An arginine on a helix of the target, a DUF1152 domain-containing protein from Halobacteria, stood out beside a patch of alanines and glycine in a site dotted with acidic residues. The starting design was a 65-residue, two-helix minibinder.

Target: METLEETFDHDRALVFGVGGCGDIVSTIPTARLLESHGVDIVLGGVAWERVVVDPTPGPRHFEEITGIEQLNDAAALASAETATQDGIEFAETHVARQYDEEVLLIDIGGGARGVAKGLDDACDQLDIDLVVGTDAGGDVLAAGDEPGIKSPLTDAVMLSVLDLLNVDTCLGMYGYGSDGELTLDEITAGIGRAARRDGLLGAWGLTPRIVDELDALLDEVTTEANRLPVEAARGKLGDEAIRDGERSVELTPASTVTFYLDPAAVAAGSALDTHVRDTESFEAAHEALSQAGYETELDLERRLTAQ

Starting binder: SELEELKKEIRDILFVLYIESFKLYKQGKKGSEEGKELKEIIEDLEDLVYKVDKEVKKERKAERR

Here is the predicted structure of the unmutated complex.
């Protein structure tokens, strides 16, 4: 796609959080934009929760999850009743409950190629003709040499998936550094790389109605990366500490904006994409990044749980 | 297709260059003359892979009609 307006010429879109761990909250601004132009929406996310929610390190697989309608190895419909066998609820469970809707849950176990195959099949089954991945914070824009990279695995796999899908795709970057990983300069450089490739498709900001909706949702799905843009829209600008002071974020008016990007333009400039795009399992994707010298969020979770 | 194979070959070159670039970064040489030259080569290849990818996607569209 060459411009944001082309997304409005679709019948049904999957809008999913790229990074897992409550990133599904970042889908709401894009979902409401597309709905206002007559596009039907399916919300989605990746079955991977932070260790504070799920003490088992790593993503969850459908064999461990109850209360789903499985479509294939990579995709299932989640509901208000979806949980792991040991009782962990996903952010996607809370979203399904909040809106009384099914939510597409993604099992990342097949790696970039396996997930892309399963999502293409799910799109056929559900009559989805557009897939938009949204990322709160902008880590998906990483070139691969940024010192602030902390969670490269999920974002890299799902960026590669967006580039591999056969349906039309779009990437939405929301929050402009609100997760405290990439700096504003690094995010700006990432947008600039995409724009040089004609891959900056447009932008759209939070409205007061969407701010109120996000505020209500964040009572059920608490994430700092998604809370900060709502606060910025209400005038809380400047430096903020998150993660108990471990990270600093600068809130600006850009924090309230989703920037829409061509996934191919972003992927072309990503070393992370190059390392993972041909993988057929999650473990292969993790090993590819590890062999390239990256520490992943899986490594971090294993350390935090004494693995 | 021939274009899909070409895209793969360019990405294989990029893989090697990314490994070498990351070694320089770990040595604190990202801003060195060698680091800057390598970054320019990488960026040129990234632009090329993107242009080839656009042609691959046009081929796929034509075949699906």
């Amino acid at each position: 796609m060459e411009t944001l307006e082309e997304t409005f010429d679709h019948d049904r879109a999957l809008v999913f959080g790229v990074g897992g761990c409550g990133d599904i909250v970042s889908t709401i601004p894009t979902a409401r934009l597309l709905e206002s132009h007559g596009v039907d929406i399916v919300l989605g996310g990746v079955a991977w929760e932070r260790v504070v929610v799920d003490p088992t390190p790593g993503p969850r697989h459908f064999e461990e999850i109850t209360g789903i309608e499985q479509l294939n190895d990579a995709a299932a419909l989640a509901s208000a009743e979806t949980a792991t066998q040991d009782g962990i609820e996903f952010a996607e469970t809370h979203v399904a409950r909040q809106y009384d809707e099914e939510v597409l849950l993604i099992d990342i176990g097949g790696g970039a190629r396996g997930v892309a195959k399963g999502l293409d099949d799910a799109c056929d089954q559900l009559d989805i003709d557009l897939v938009v991945g949204t990322d709160a914070g902008g880590d998906v824009l990483a070139a691969g040499d940024e010192p602030g990279i902390k969670s490269p695995l999920t974002d890299a796999v799902m960026l590669s998936v967006l580039d591999l899908l056969n349906v039309d795709t779009c990437l939405g970057m929301y929050g402009y550094g609100s997760d405290g990983e990439l700096t504003l300069d690094e995010i700006t450089a990432g947008i600039g790389r995409a724009a040089r490739r004609d891959g900056l498709l447009g932008a759209w900001g939070l409205t007061p109605r969407i701010v109120d909706e996000l505020d209500a949702l964040l009572d059920e799905v608490t994430t700092e990366a998604n809370r900060l843009p709502v606060e910025a829209a209400r005038g809380k600008l400047g430096d903020e500490a998150i993660r108990d002071g471990e990270r600093s974020v600068e809130l600006t008016p850009a924090s309230t904006v989703t920037f829409y990007l061509d996934p191919a333009a972003v992927a072309a400039g990503s070393a992370l994409d190059t390392h993972v795009r041909d993988t057929e399992s999650f473990e292969a994707a993790h090993e590819a990044l590890s062999q390239a010298g990256y520490e992943t969020e899986l490594d971090l979770e294993r350390r935090l749980t004494a693995q | 297709s021939e274009l899909e194979e070409l895209k793969k070959e360019i990405r294989d070159i990029l893989f090697v260059l990314y490994i070498e670039s990351f070694k320089l970064y770990k040595q604190g040489k990202k801003g060195s003359e060698e680091g800057k030259e390598l970054k320019e080569i990488i960026e040129d290849l990234e632009d090329l892979v993107y242009k080839v990818d656009k042609e691959v996607k046009k081929e796929r569209k034509a075949e699906r009609r």

All structures and binding effects here were computed predictions, not measurements. Initially, binder helix 1 ran from target Arg277 past Thr274 to Tyr294, while helix 2 brought Glu46, Asp47 and Tyr50 against that arginine, target Arg197. Every swap was in the binder, and each mutant was built from and compared with the template, the best design so far.

Arg11Tyr was predicted to stabilize the complex and became the template. The arginine had formed a salt bridge with target Asp273 but sat close to the like-charged Arg277. Tyrosine rested against target Thr274 and Arg277, probably relieving repulsion while preserving the packing.

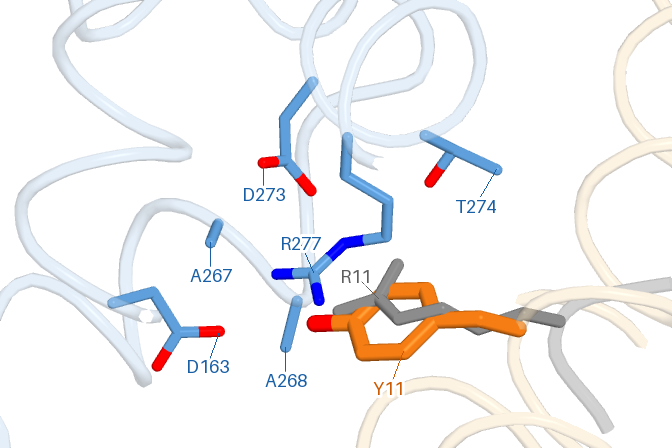
Arg11Tyr near target Asp273, Thr274 and Arg277, with the old side chain gray, the new one orange and target residues blue. Here and below, any dashes link polar atoms that lie close in one sampled model; the text follows the consensus of the predictions, so the two can differ.

Phe15Leu/Tyr18Leu/Lys30Tyr/Arg64Lys was predicted to bind far worse. The original rings had covered target Ser270, Ala271, Thr274 and His275, and binder Lys30 had paired with target Asp145. Giving these up may have hurt, but the mutant could not be placed reliably, so its contacts were unknown.

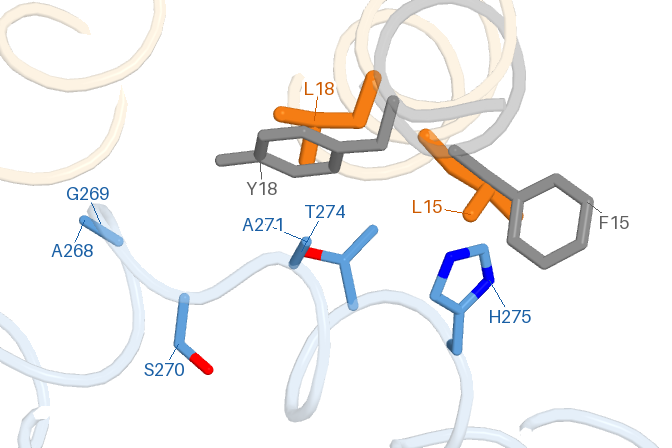
Tyr18Leu and Phe15Leu with target Ser270, Ala271, Thr274 and His275.

Phe15Met/Glu46Asp/Arg60Gln/Arg64Lys was also far inferior by the score. It shortened the acid that reached target Arg197 and replaced the arginines that hydrogen-bonded to target Asn166. With no dependable bound structure, no single swap could be blamed.

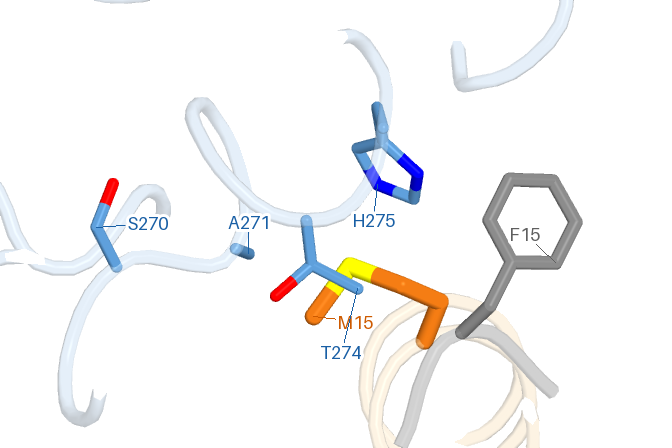
Phe15Met laid onto the template's pose, near target Thr274 and His275.

Tyr11His/Ser21Asn/Phe22Trp/Tyr25Val was expected to enhance affinity, and all four swaps were carried forward. Binder His11 added a hydrogen bond to target Thr274, and Asn21 gained one to target Asp145. The larger Trp22 retained packing against target Gly293 and Tyr294, reached Asp145 and Glu146, and bonded to the Gly293 backbone. Val25 leaned on target Asp145, whose backbone the tyrosine had hydrogen-bonded. Any of these could have contributed.

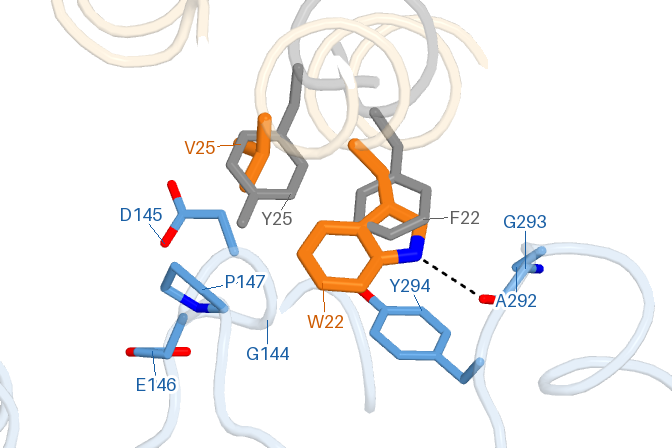
Phe22Trp and Tyr25Val among target Asp145, Glu146, Gly293 and Tyr294.

Lys7Glu left predicted binding essentially unchanged and was not kept. Reversing a positive charge near target Arg277 might seem attractive, but the glutamate only grazed that residue and formed no salt bridge.

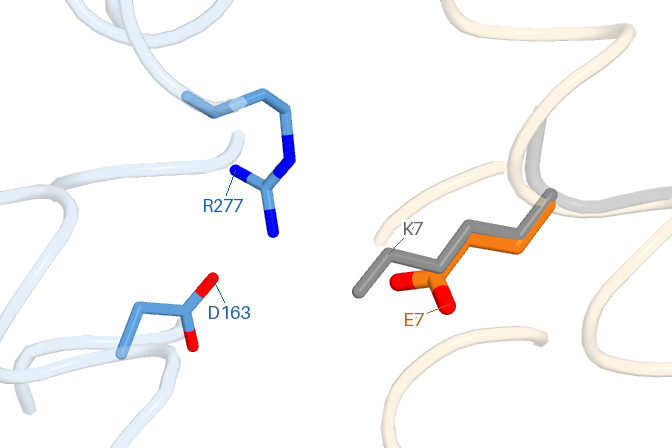
Lys7Glu with target Asp163 and Arg277.

Val25Glu/Tyr50Leu/Asp53Glu/Arg64Met was predicted to destabilize the complex severely. Binder Tyr50 had lain across target Arg197, Ala264, Ala265 and Ala268 and made hydrogen bonds that leucine's side chain cannot. Glu25 also put an acid where valine had touched target Asp145. Both were plausible costs, though no trustworthy pose emerged.

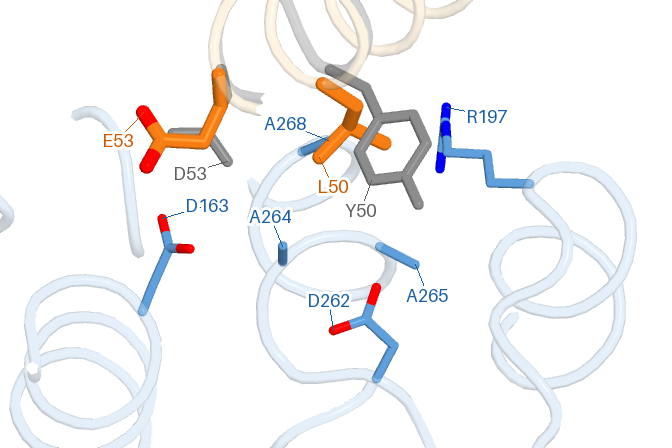
Tyr50Leu and Asp53Glu overlaid on the template's pose, with target Asp163, Arg197 and Ala264.

Lys30Gln/Lys57Thr was expected to reduce affinity. The lysines had formed salt bridges with target Asp145 and Asp163, respectively, and their neutral replacements made little or no contact. A new bridge from binder Lys61 to target Asp168 apparently did not compensate.

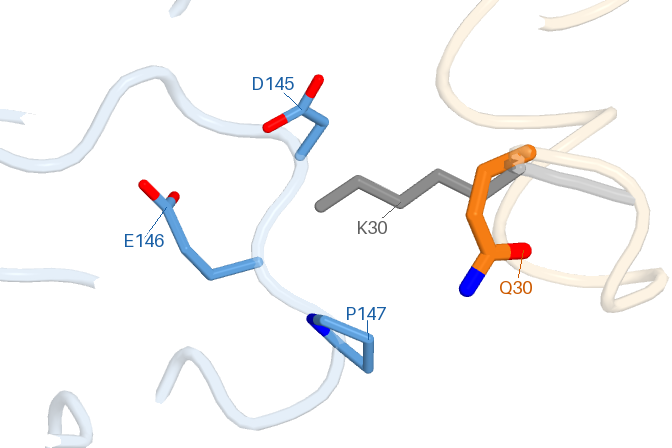
Lys30Gln beside target Asp145, Glu146 and Pro147.

Ile10Leu/Phe15Ala was predicted to boost binding and became the template. Binder position 10 had no lasting target contact before or after, and Ala15 merely brushed target Thr274 and His275, whereas phenylalanine had packed against His275. The contacts did not explain the gain.

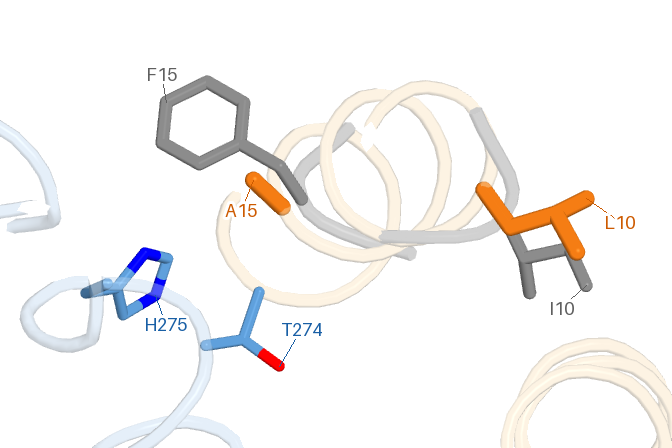
Phe15Ala and Ile10Leu with target Thr274 and His275.

With Val25Leu/Glu46Ala/Asp47Glu/Arg64Ala, binding was predicted to diminish sharply. Binder Leu25 and Glu47 preserved their predecessors' contacts, but Ala46 lost the salt bridge to target Arg197 and Ala64 the hydrogen bond to target Asn166. That made the alanines the likelier causes.

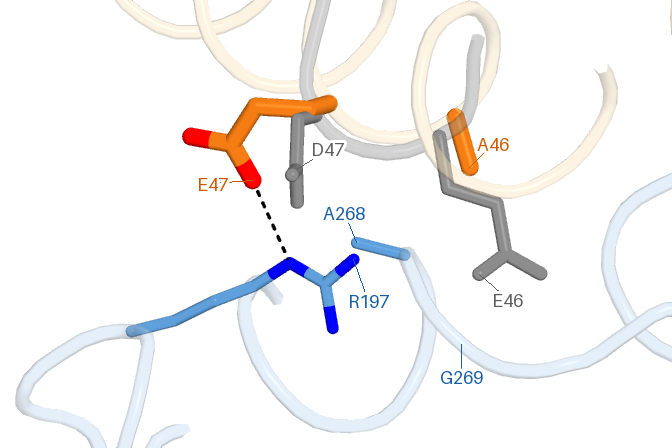
Glu46Ala and Asp47Glu near target Arg197, Ala268 and Gly269.

Tyr18Val/Ile19Leu was far inferior by the score. Tyrosine had spanned target Ser270, Ala271 and Thr274, while valine reached only Ala271. Leucine, though the same size as isoleucine, lost its hold on target His275 and Ala292. Both reach and branching may have mattered here.

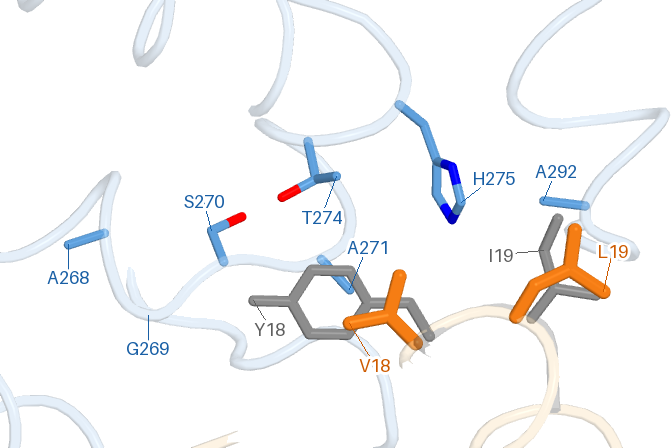
Tyr18Val and Ile19Leu with target Ser270, Ala271, His275 and Ala292.

Glu46Trp alone was predicted to destabilize the complex greatly. The indole lay against target Ala268 and Gly269, but the salt bridge to Arg197 was gone, as were hydrogen bonds from binder His11 and Asn21 on the other helix. Extra bulk seemed a poor substitute for the charge.

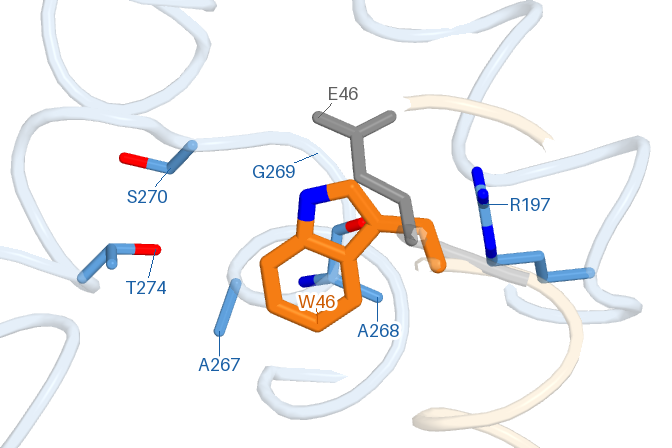
Glu46Trp beside target Arg197, Ala268 and Gly269.

Trp22Tyr was about level by the score, so the template stayed. Tyrosine still contacted target Asp145, Gly293 and Tyr294, without the Glu146 contact or the backbone hydrogen bond. An aromatic ring appeared to suffice. The bond from binder His11 to target Thr274 also disappeared, suggesting it was dispensable.

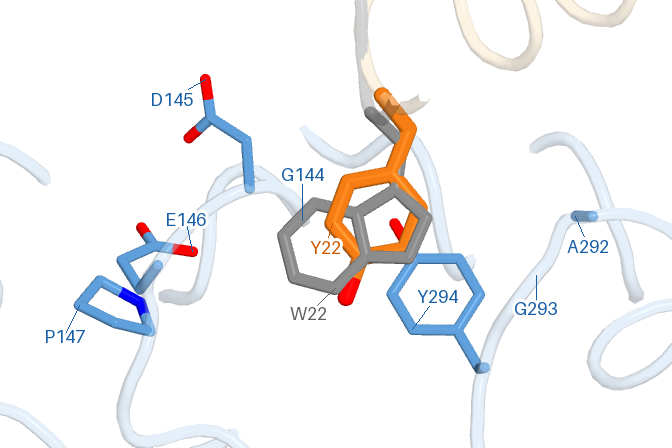
Trp22Tyr among target Asp145, Gly293 and Tyr294.

Lys7Glu/Ala15Phe/Trp22Arg/Asp44Glu was expected to reduce affinity substantially. Binder Arg22 bonded to the backbone of target Ala292 and Gly293 but abandoned Asp145 and Glu146, and binder Asn21 and Val25 also let go of that loop. This retreat was a likely cost, although restoring Phe15 against target His275 may have added to it. Neither new glutamate steadily touched the target.

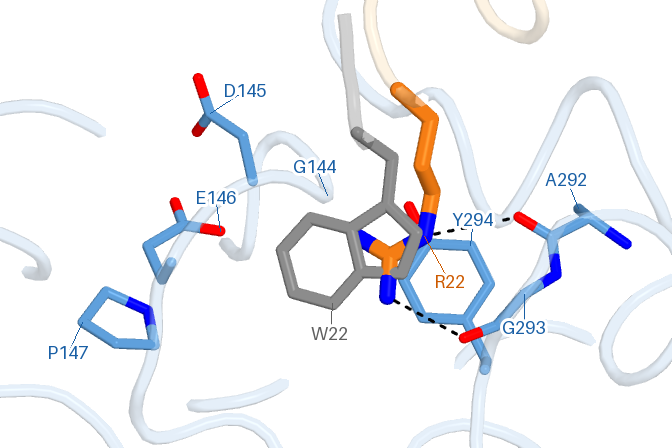
Trp22Arg with target Asp145, Ala292, Gly293 and Tyr294.

Lys7Arg/Ile19Tyr was predicted to bind worse. The new arginine sat near the like charges of target Arg113 and Arg277, while the tyrosine kept target Ala292 but lost His275. Repulsion, poorer packing or both could have been responsible.

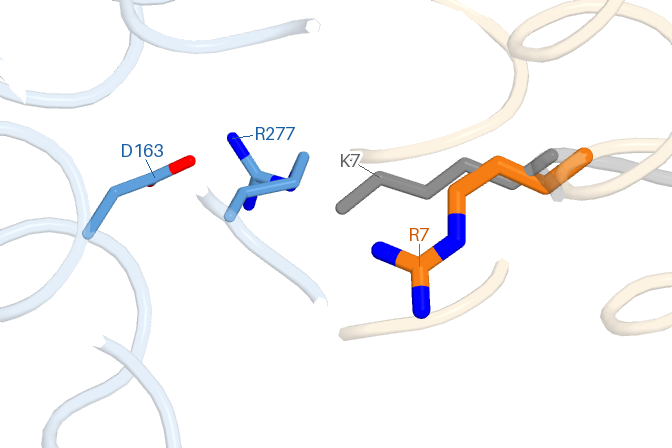
Lys7Arg near target Asp163 and Arg277.

Lys7Trp/Ala15Ser/Trp22Ser/Val25Asn was predicted to diminish binding. Binder Trp7 found target Asp163 and Leu164, and Ser15 hydrogen-bonded to target His275. However, the small polar residues at binder positions 22 and 25 fell out of steady contact, which probably outweighed those additions.

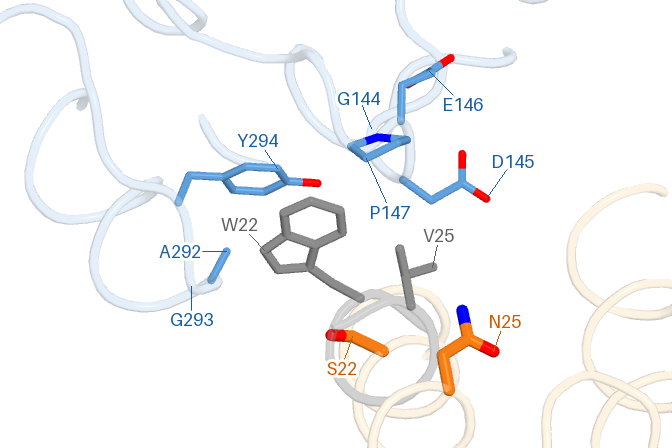
Trp22Ser and Val25Asn with target Asp145, Glu146, Gly293 and Tyr294.

For Lys7Gln/Glu46Leu, a large reduction in affinity was expected. The glutamine had no stable partner, and the leucine only skimmed target Arg197 where glutamate had paired with it. Since binder position 7 had earlier tolerated a charge reversal, the lost acid was the stronger suspect.

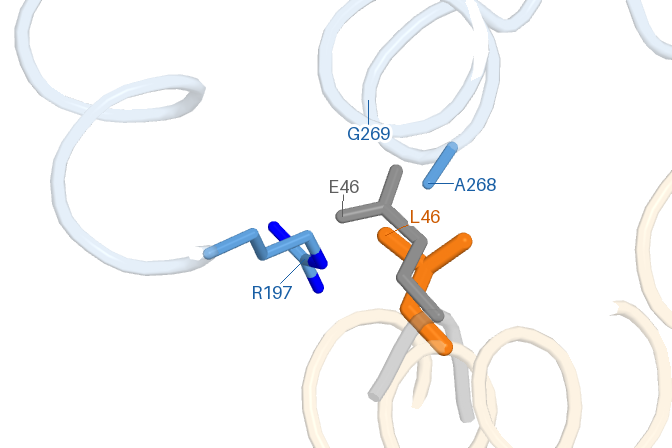
Glu46Leu beside target Arg197, Ala268 and Gly269.

Lys8Glu/His11Tyr/Ala15Phe/Trp22Arg was predicted to bind much worse. Binder Tyr11 hydrogen-bonded to target Arg277 and Phe15 returned to target His275, but Glu8 forfeited the lysine's salt bridge with target Asp278. Arginine at binder position 22 again came with lost contacts to target Asp145, a plausible cause, though it was never tried apart from Ala15Phe.

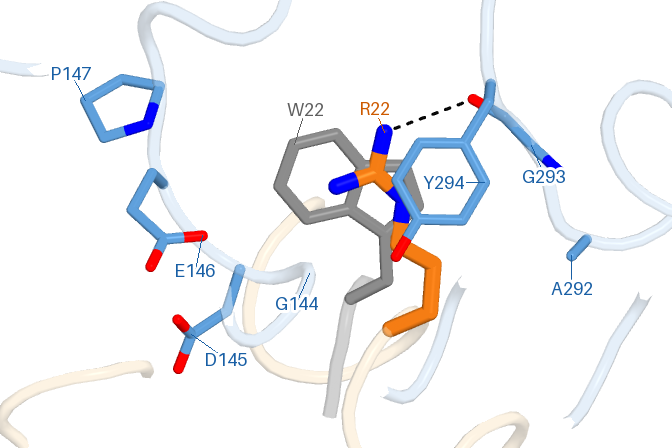
Trp22Arg among target Asp145, Glu146, Gly293 and Tyr294.

The best design was therefore the template left by Ile10Leu/Phe15Ala. It differed from the start by Ile10Leu/Arg11His/Phe15Ala/Ser21Asn/Phe22Trp/Tyr25Val and was predicted to bind far better, with a confidently modelled interface.

Final binder: SELEELKKELHDILAVLYIENWKLVKQGKKGSEEGKELKEIIEDLEDLVYKVDKEVKKERKAERR

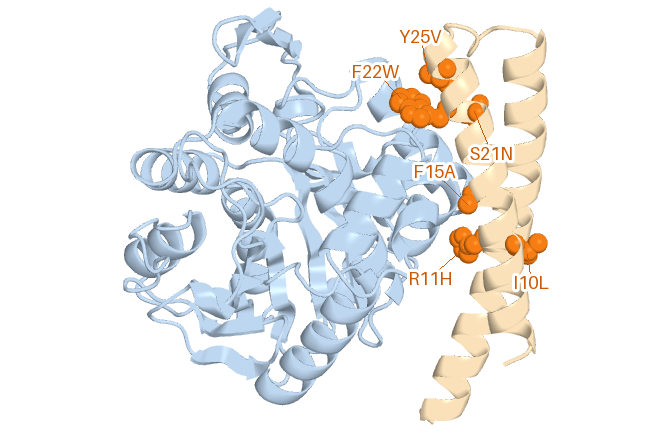
The final complex, with the target pale blue, the binder pale orange and side chains changed from the start as orange spheres.

Overall, the predictions favored a binder that met target Arg197 with Glu46, flanked by Asp47 and Tyr50. Every mutant that replaced Glu46 was predicted to bind far worse, although only tryptophan was tried alone. On binder helix 1, they favored tyrosine or histidine at 11, Tyr18 and Ile19 for packing, and tryptophan or tyrosine at 22 between target Asp145 and Tyr294. Alanine at 15 was favored together with leucine at 10. The target's acidic residues were suited by binder Asn21 and lysines at 8, 30 and 57. Judging mostly from combined swaps, the things to avoid were removing those lysines, shrinking binder Tyr18 or Tyr50, putting serine or arginine at 22, and placing an arginine beside target Arg277.